Mutating a minibinder against D-arabinose 5-phosphate isomerase

The target is D-arabinose 5-phosphate isomerase from Enterobacteriaceae, possibly a single domain of it: MKKILPAPHPAGALGARLLNKVHHLMRRDDAIPQVALTASVMDAMLELSRTGLGLVAVCDAQQQVQGVFTDGDLRRWLVGGGALTTPVNEAMTTGGTTLQAQSRAIDAKEILMKRKITAAPVVDENGKLTGAINLQDFYQAGII

The starting design is a 66-residue minibinder: MSKLILESKRNRVEIENGILLEEERIKIDDNLSLYIYIIDYKDDEYVLIYLKRGDEIIYPLFSKIN

The two are predicted to dock like this:
Amino acid sequence: MKKILPAPHPAGALGARLLNKVHHLMRRDDAIPQVALTASVMDAMLELSRTGLGLVAVCDAQQQVQGVFTDGDLRRWLVGGGALTTPVNEAMTTGGTTLQAQSRAIDAKEILMKRKITAAPVVDENGKLTGAINLQDFYQAGII
Amino acid sequence: MSKLILESKRNRVEIENGILLEEERIKIDDNLSLYIYIIDYKDDEYVLIYLKRGDEIIYPLFSKIN
Repeated sequence: MKKILPAPHPAGALGARLLNKVHHLMRRDDAIPQVALTASVMDAMLELSRTGLGLVAVCDAQQQVQGVFTDGDLRRWLVGGGALTTPVNEAMTTGGTTLQAQSRAIDAKEILMKRKITAAPVVDENGKLTGAINLQDFYQAGII
Repeated sequence: MSKLILESKRNRVEIENGILLEEERIKIDDNLSLYIYIIDYKDDEYVLIYLKRGDEIIYPLFSKIN
């Protein structure tokens, strides 16, 4: 006989489910690092500073993620003599990894680990930017 | 060698025993400049990048060039 103790089922138990999806953990609203396609490298650098996640999502007018601008992109751009006034889409990493808001936190963390990246934008089922998350966010939430 | 500490709201860089090789300051306007330093640090070349607005350090980044 199974124990009767109220041991939470990961999918059904309230305590075990509170932090099991990406959208439970992610940065939301104003905390999302983002700039428009028309933004400059300088705008993206200021957004990197404001949010502190090490990346900024570069989005179109429909909030679709077109790329990311990272600390590495910033370093490469400036060391190469690039201007701060240049549109960010010329300095960014095109595409990049995104995570799904409804995916399991453990699966999303594994994607970051496998691809050796520390942070990613989070999108909904329509590809619209809805959050951002980094590896530290998983750690702080107890996702091993 | 002296210790250099640059701190912004969410980011902090601490450099100890670095040797300045090159520096560049790009003035953007009367109150905003970009600083780029090439530093010999632990037998490699590193770059230090930050913006400065008045006395405020904005997003100091210190990383290996290669």

Every structure and outcome here is a computed prediction, not a laboratory measurement.

What does Ile49Leu/Leu51Ile/Tyr59Leu do to the starting design? It ranks far worse, with no reliable pose. In the parent, binder Ile49 and Leu51 rest on the target's Leu78 and Met45. Binder Tyr59 lies against the target's Leu48, Ser49, Asp71 and Leu74 and hydrogen-bonds to Asp71. Leucine cannot make that bond, a plausible cost, though the other mutations may contribute.

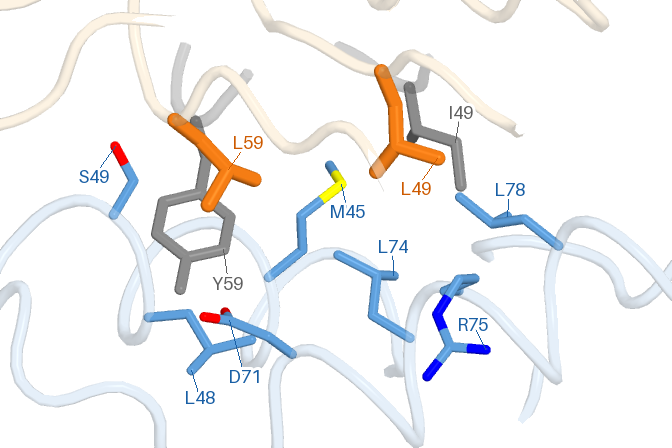
Tyr59Leu and Ile49Leu near target Met45, Leu48, Ser49, Asp71, Leu74, Arg75 and Leu78, with old side chains gray, new ones orange and target residues blue. These views use one predicted model apiece and draw its polar contacts as dashes; the description keeps to bonds found in a majority of the models.

How does Val47Leu/Leu51Gln/Ser63Lys fare? It is predicted to impair binding severely, and its placement is uncertain. Binder Val47 normally packs against target Arg75 and Val79, and binder Ser63 hydrogen-bonds to Arg75. Lysine may repel that arginine, while glutamine puts a polar group where leucine met target Met45.

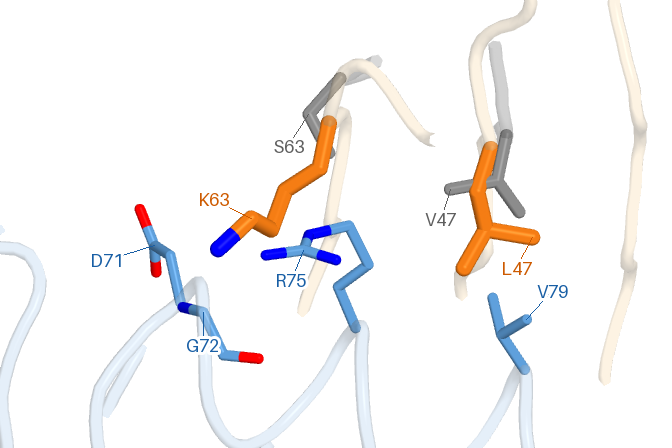
Val47Leu and Ser63Lys, overlaid on the parent's pose, near target Asp71, Arg75 and Val79.

What follows from Leu34Lys/Leu51Lys? The pair is computed to be highly unfavorable, leaving no dependable complex. These neighboring binder strands present leucines to the target's Leu78, Leu84 and Met45. Burying charges against such a greasy surface is probably costly.

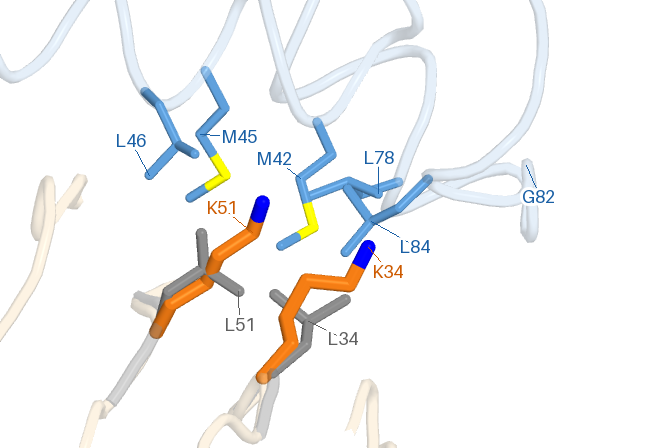
Leu34Lys and Leu51Lys, overlaid on the parent's pose, near target Met45, Leu78 and Leu84.

Where does Leu34Val/Ile36Phe rank? It ranks worse than the parent. Binder Val34 keeps target Leu84 but trades Leu78 for Met45, while Phe36 packs on target Leu78 and Val79, where isoleucine only grazed Leu78. Other contacts shift: binder Ile26 replaces Ile28 on target Leu84, binder Leu32 leaves target Met42, and binder Tyr59 gains target Gly52. The ring's new packing apparently does not make up for the rearrangement.

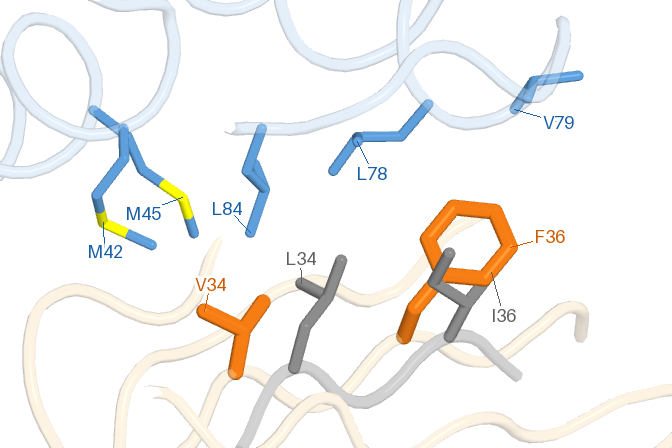
Leu34Val and Ile36Phe beside target Met42, Met45, Leu78, Val79 and Leu84.

What is the effect of Ser2Glu/Leu4Ile/Lys64Pro? It is predicted to improve binding, and this design becomes the parent. Binder positions 2 and 4 have no steady target contact before or after, and position 64 just brushes target Arg75 either way. Binder Leu61 gains target Leu74. Removing a positive charge near Arg75 or stiffening the strand could help, but the contacts do not settle the cause.

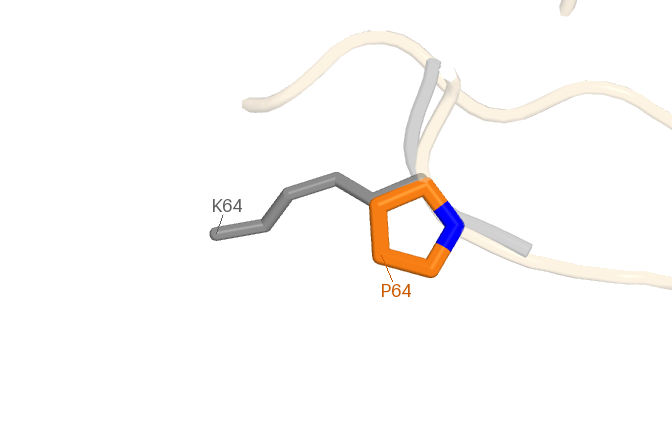
Lys64Pro, with no target residue close enough to be drawn.

How does Arg10Leu/Ser63Glu/Pro64Gln compare with this parent? It is computed to be unfavorable. Binder Arg10 hydrogen-bonded to the backbone of target Ser49 and Arg50 and lay against Thr51 and Gly52; leucine keeps none of this. Binder Glu63 forms a salt bridge with target Arg75, but Gln64 drifts from that arginine and Ile65 loses its backbone bond to it. The bridge and scattered gains elsewhere seem not to repay the lost hydrogen bonds.

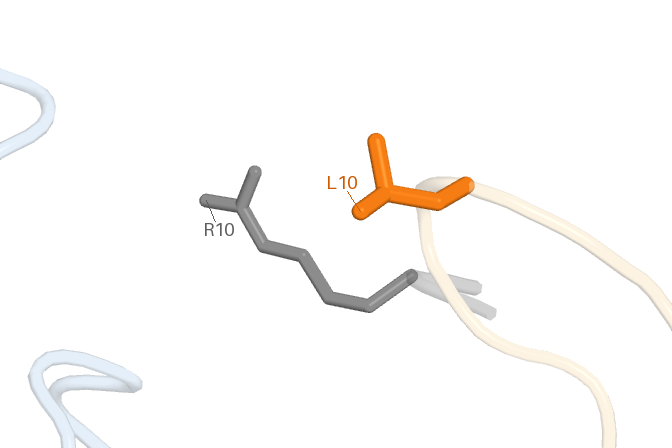
Arg10Leu, with the old binder overlaid on the new pose and no target residue near enough to be drawn.

What happens with Ile36Met/Tyr59Glu? The design ranks far worse and has no trustworthy pose. Binder Ile36 had little hold on target Leu78, so suspicion falls more on position 59. Glutamate removes the ring and brings a negative charge toward target Asp71, formerly the tyrosine's hydrogen-bond partner.

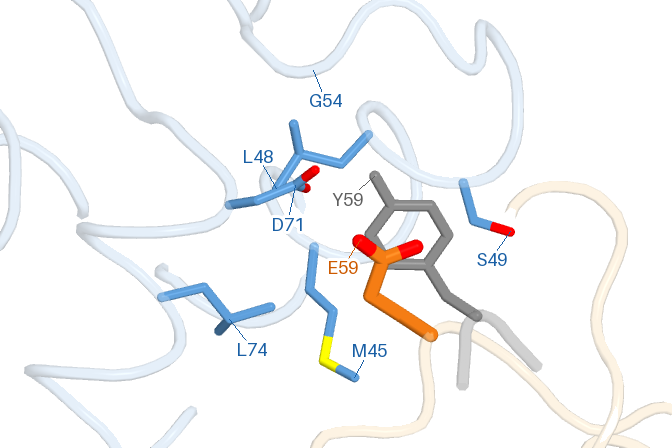
Tyr59Glu near target Leu48, Ser49, Asp71 and Leu74.

And what of Ser33Asp/Ile36Val? This round is computed to be favorable and supplies the next parent. Binder position 33 stays clear of the target, and valine skims target Leu78 as isoleucine did. Binder Leu34 gains target Met45, though it and Ile28 lose target Leu84. Binder Arg10 moves a backbone bond from target Ser49 to Thr51, and binder Tyr59 reaches target Gly52. These exchanges offer no clear explanation.

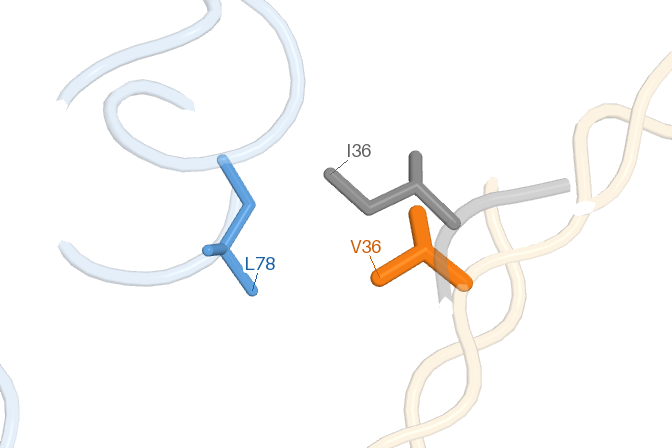
Ile36Val beside target Leu78.

What does Leu34Tyr/Pro64Thr/Asn66Arg bring? The prediction is greatly impaired binding, without a settled pose. Binder Leu34 sat against target Met45 and Leu78, where a broad ring with a hydroxyl may fit poorly. Binder positions 64 and 66 only brushed target Arg75, although a new arginine there could add repulsion.

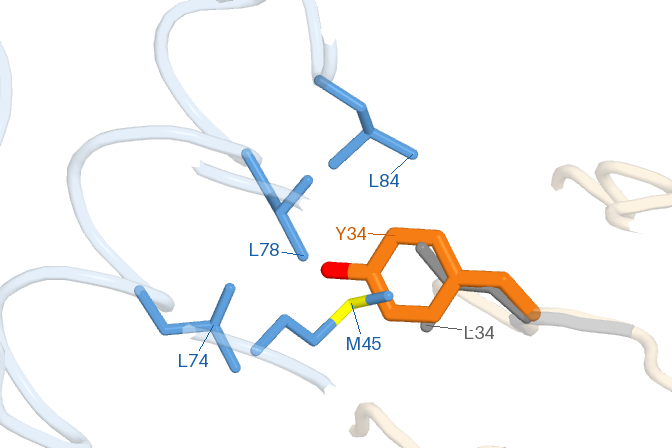
Leu34Tyr, overlaid on the parent's pose, near target Met45, Leu74, Leu78 and Leu84.

How does Ile28Tyr/Ile49Val/Leu51Phe turn out? It ranks far below the parent, and no convincing complex emerges. Binder Ile28 packed on target Met42, Ile49 on target Arg75 and Leu78, and Leu51 lightly met target Met45, Leu46 and Ser49. Adding rings while shortening position 49 may make the sheet's face too uneven for the target's helices.

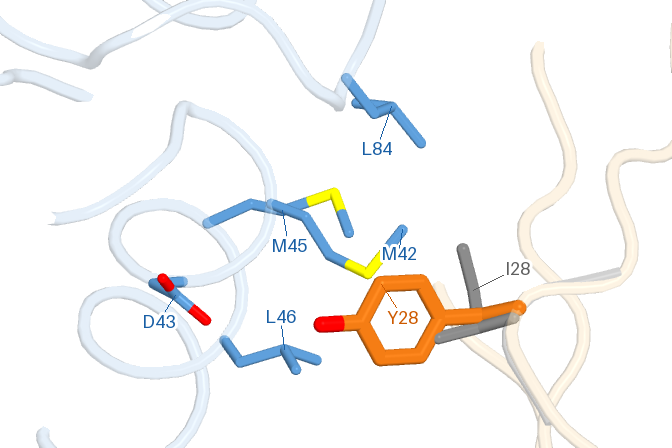
Ile28Tyr, overlaid on the parent's pose, near target Met42, Met45, Leu46 and Leu84.

What is the result of Leu34Phe/Ser63Asn? It is computed to be strongly unfavorable, with the pose again unresolved. Phenylalanine keeps binder position 34 hydrophobic against target Met45 and Leu78, so shape may matter as well as greasiness. Asparagine could also disturb binder Ser63's hydrogen bond to target Arg75.

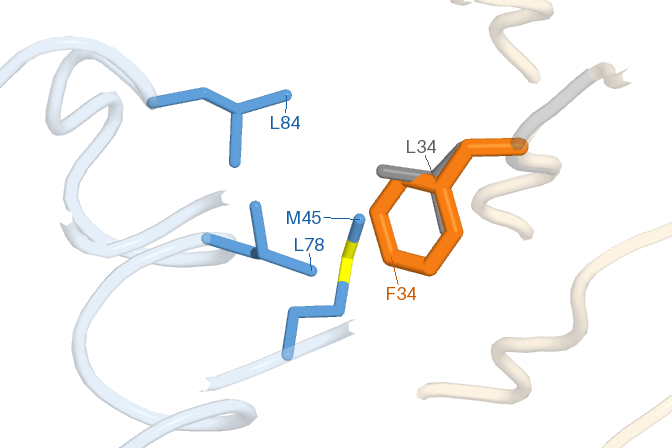
Leu34Phe, overlaid on the parent's pose, near target Met45, Leu78 and Leu84.

How does the design respond to Ile49Met/Ser63Glu? Predicted binding is heavily impaired. Binder Met49 retains target Arg75 and Leu78 and adds Leu74. Binder Glu63 leans on Arg75 with neither serine's hydrogen bond nor a salt bridge, while binder Pro64 gains a backbone bond to that arginine. An unpaired charge or methionine's flexibility might cost something, but the contacts hardly explain so large a drop.

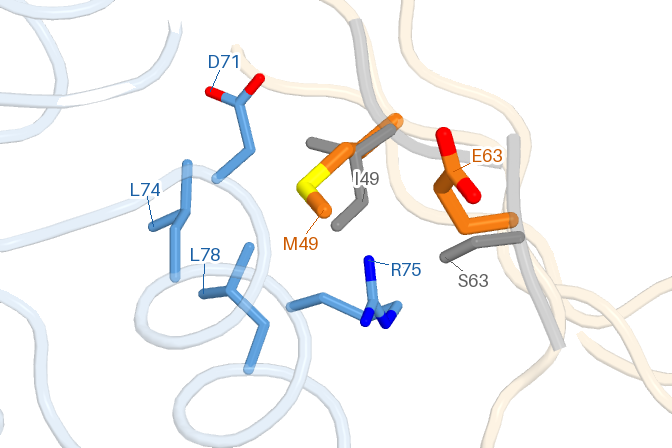
Ile49Met and Ser63Glu beside target Asp71, Leu74, Arg75 and Leu78.

What comes of Ile39Leu/Ile49Val/Ile65Leu? The variant ranks much worse and cannot be placed reliably. Binder Ile39 had no steady target contact, but Ile49 covered target Arg75 and Leu78, and Ile65 touched target Val79 while bonding to Arg75 through its backbone. Even conservative swaps may loosen this fit or unsettle the sheet.

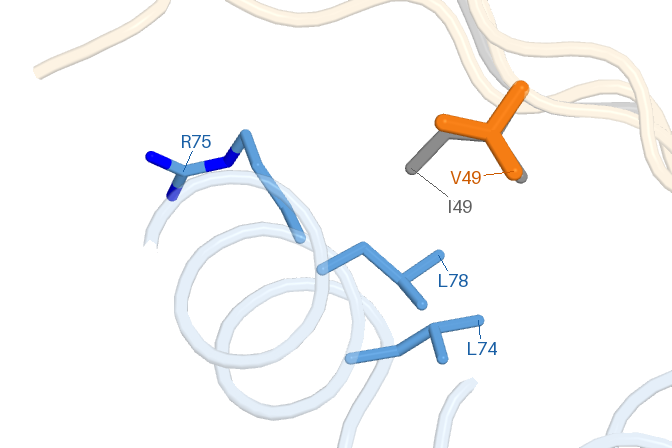
Ile49Val near target Leu74, Arg75 and Leu78.

How is Ile58Leu/Leu61Phe judged? It is computed to be very unfavorable. Binder position 58 still only grazes target Ser49, and Phe61 keeps target Asp71 while adding Arg75. Binder Leu34 regains target Leu84, but Tyr59 loses a hydrogen bond to the backbone of target Gly54. The larger ring may nudge the strand, though these modest shifts leave the size of the loss unexplained.

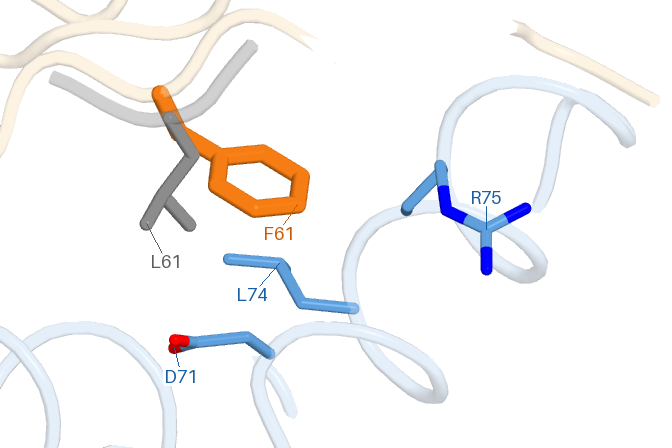
Leu61Phe beside target Asp71, Leu74 and Arg75.

What does Tyr59Val/Ile65Met do? It is predicted to impair binding sharply, and yields no credible pose. In this parent, binder Tyr59 spans target Leu48, Ser49, Gly52 and Asp71, hydrogen-bonding to Asp71 and the Gly54 backbone. Valine has neither the reach nor the hydroxyl, and methionine may also alter binder position 65's fit on target Val79.

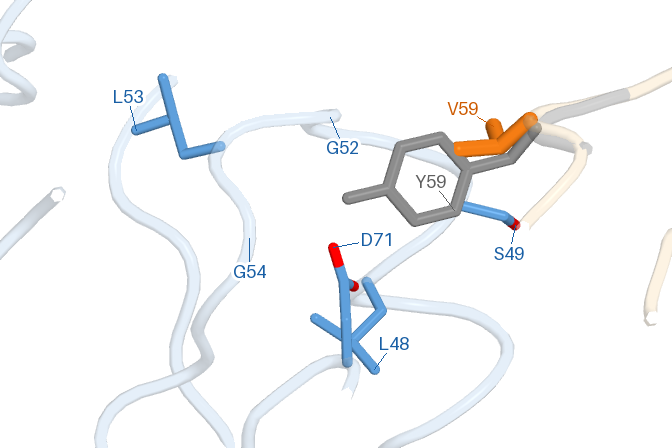
Tyr59Val, overlaid on the parent's pose, near target Leu48, Ser49, Gly52, Gly54 and Asp71.

Where does Leu51Tyr/Leu61Gln stand? It ranks far worse, with its position on the target in doubt. Binder Leu51 only lightly touched target Met45, Leu46 and Ser49, but that need not mean there is room for a ring. Glutamine could in principle hydrogen-bond to target Asp71, yet it gives up the nonpolar surface that binder Leu61 laid there.

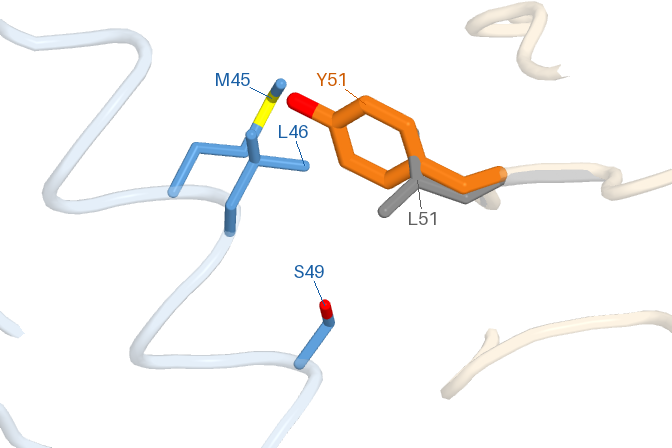
Leu51Tyr, overlaid on the parent's pose, near target Met45, Leu46 and Ser49.

What about Leu32Val/Tyr59Arg/Ile65Trp? The combination is computed to be deeply unfavorable and gives no firm pose. Arginine at binder position 59 might pair with target Asp71, but would not reproduce the tyrosine ring's packing. Tryptophan adds considerable bulk near target Val79, while binder Leu32 had only slight contact with target Leu46 to lose.

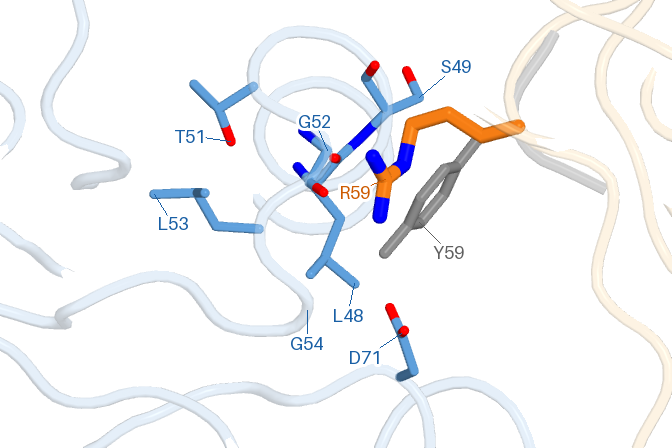
Tyr59Arg, overlaid on the parent's pose, near target Leu48, Ser49, Gly52, Gly54 and Asp71.

What changes with Asp29Ser/Pro60Ile? The design ranks far better and takes over as parent. Neither binder position holds steady contact with the target, before or after. Binder Ile28 and Leu34 regain target Leu84 and Val36 settles onto target Leu78, while Tyr59 lets go of target Gly52 and Gly54. Proline lacks a backbone NH and suits strands poorly, so isoleucine may steady the strand carrying Tyr59, although the effect cannot be separated from that of Asp29Ser.

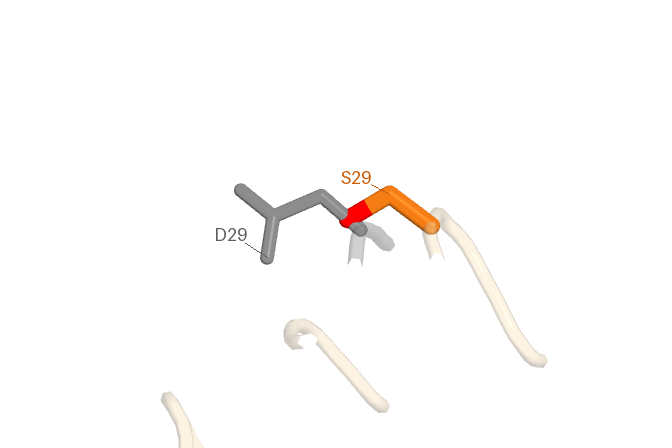
Asp29Ser, with no target residue close enough to be drawn.

How does Leu32Ile/Leu34Ile/Tyr59Asp perform? A large impairment of binding is predicted, with no reliable pose. Binder Leu32 merely skimmed target Leu46, but Leu34 met target Met45, Leu78 and Leu84, a fit that isoleucine's different branching may spoil. Aspartate at binder position 59 sheds the ring and probably repels target Asp71.

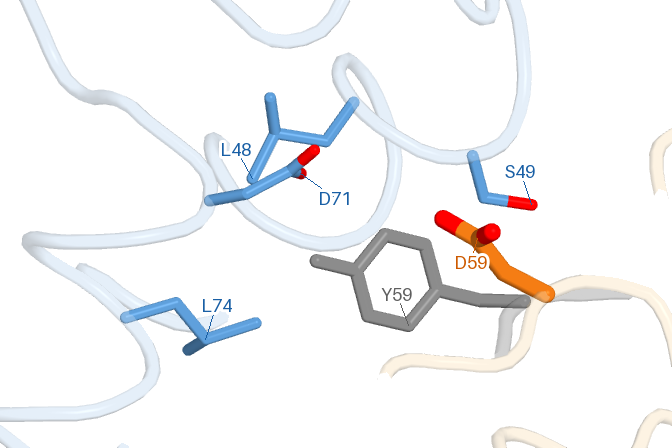
Tyr59Asp, overlaid on the parent's pose, near target Leu48, Ser49, Asp71 and Leu74.

The best design carries Ser2Glu/Leu4Ile/Asp29Ser/Ser33Asp/Ile36Val/Pro60Ile/Lys64Pro and ranks far better than the start, with a confidently predicted interface: MEKIILESKRNRVEIENGILLEEERIKISDNLDLYVYIIDYKDDEYVLIYLKRGDEIIYILFSPIN

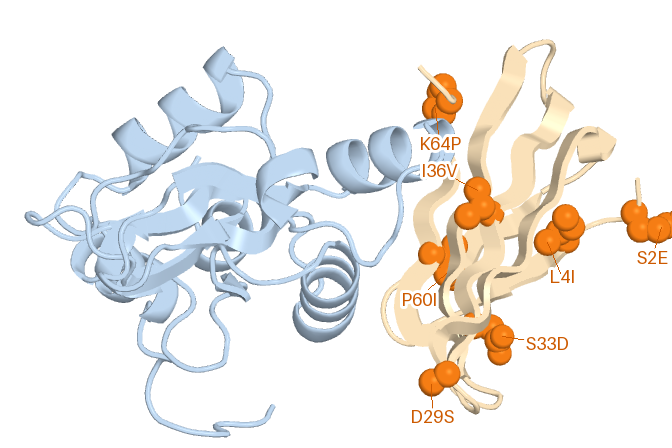
The final complex, with the target pale blue, the binder pale orange and side chains that differ from the start as orange spheres.

What does this target want from a binder? The predictions favor a sheet of medium-sized aliphatic side chains: binder Ile28, Leu34, Val36, Val47, Ile49 and Leu51, with Ile65 in the adjoining loop, covering target Met42, Met45, Arg75, Leu78, Val79 and Leu84. Beside this patch they favor binder Tyr59, whose ring packs while it hydrogen-bonds to target Asp71, and Leu61 against the same aspartate. Binder Arg10 bonds to the backbone of target Ser49 and Arg50, and binder Ile58 uses its own backbone to bond to Ser49.

The predictions disfavor designs with charges or rings at binder positions 34 and 51, and every design replacing Tyr59, Ile49 or Ser63 ranks worse. Because the mutations come in groups, these are patterns and not isolated effects. The computed gains come from keeping the main contact residues and changing positions with little or no target contact, most strongly in the round that removes a proline from the strand bearing Tyr59.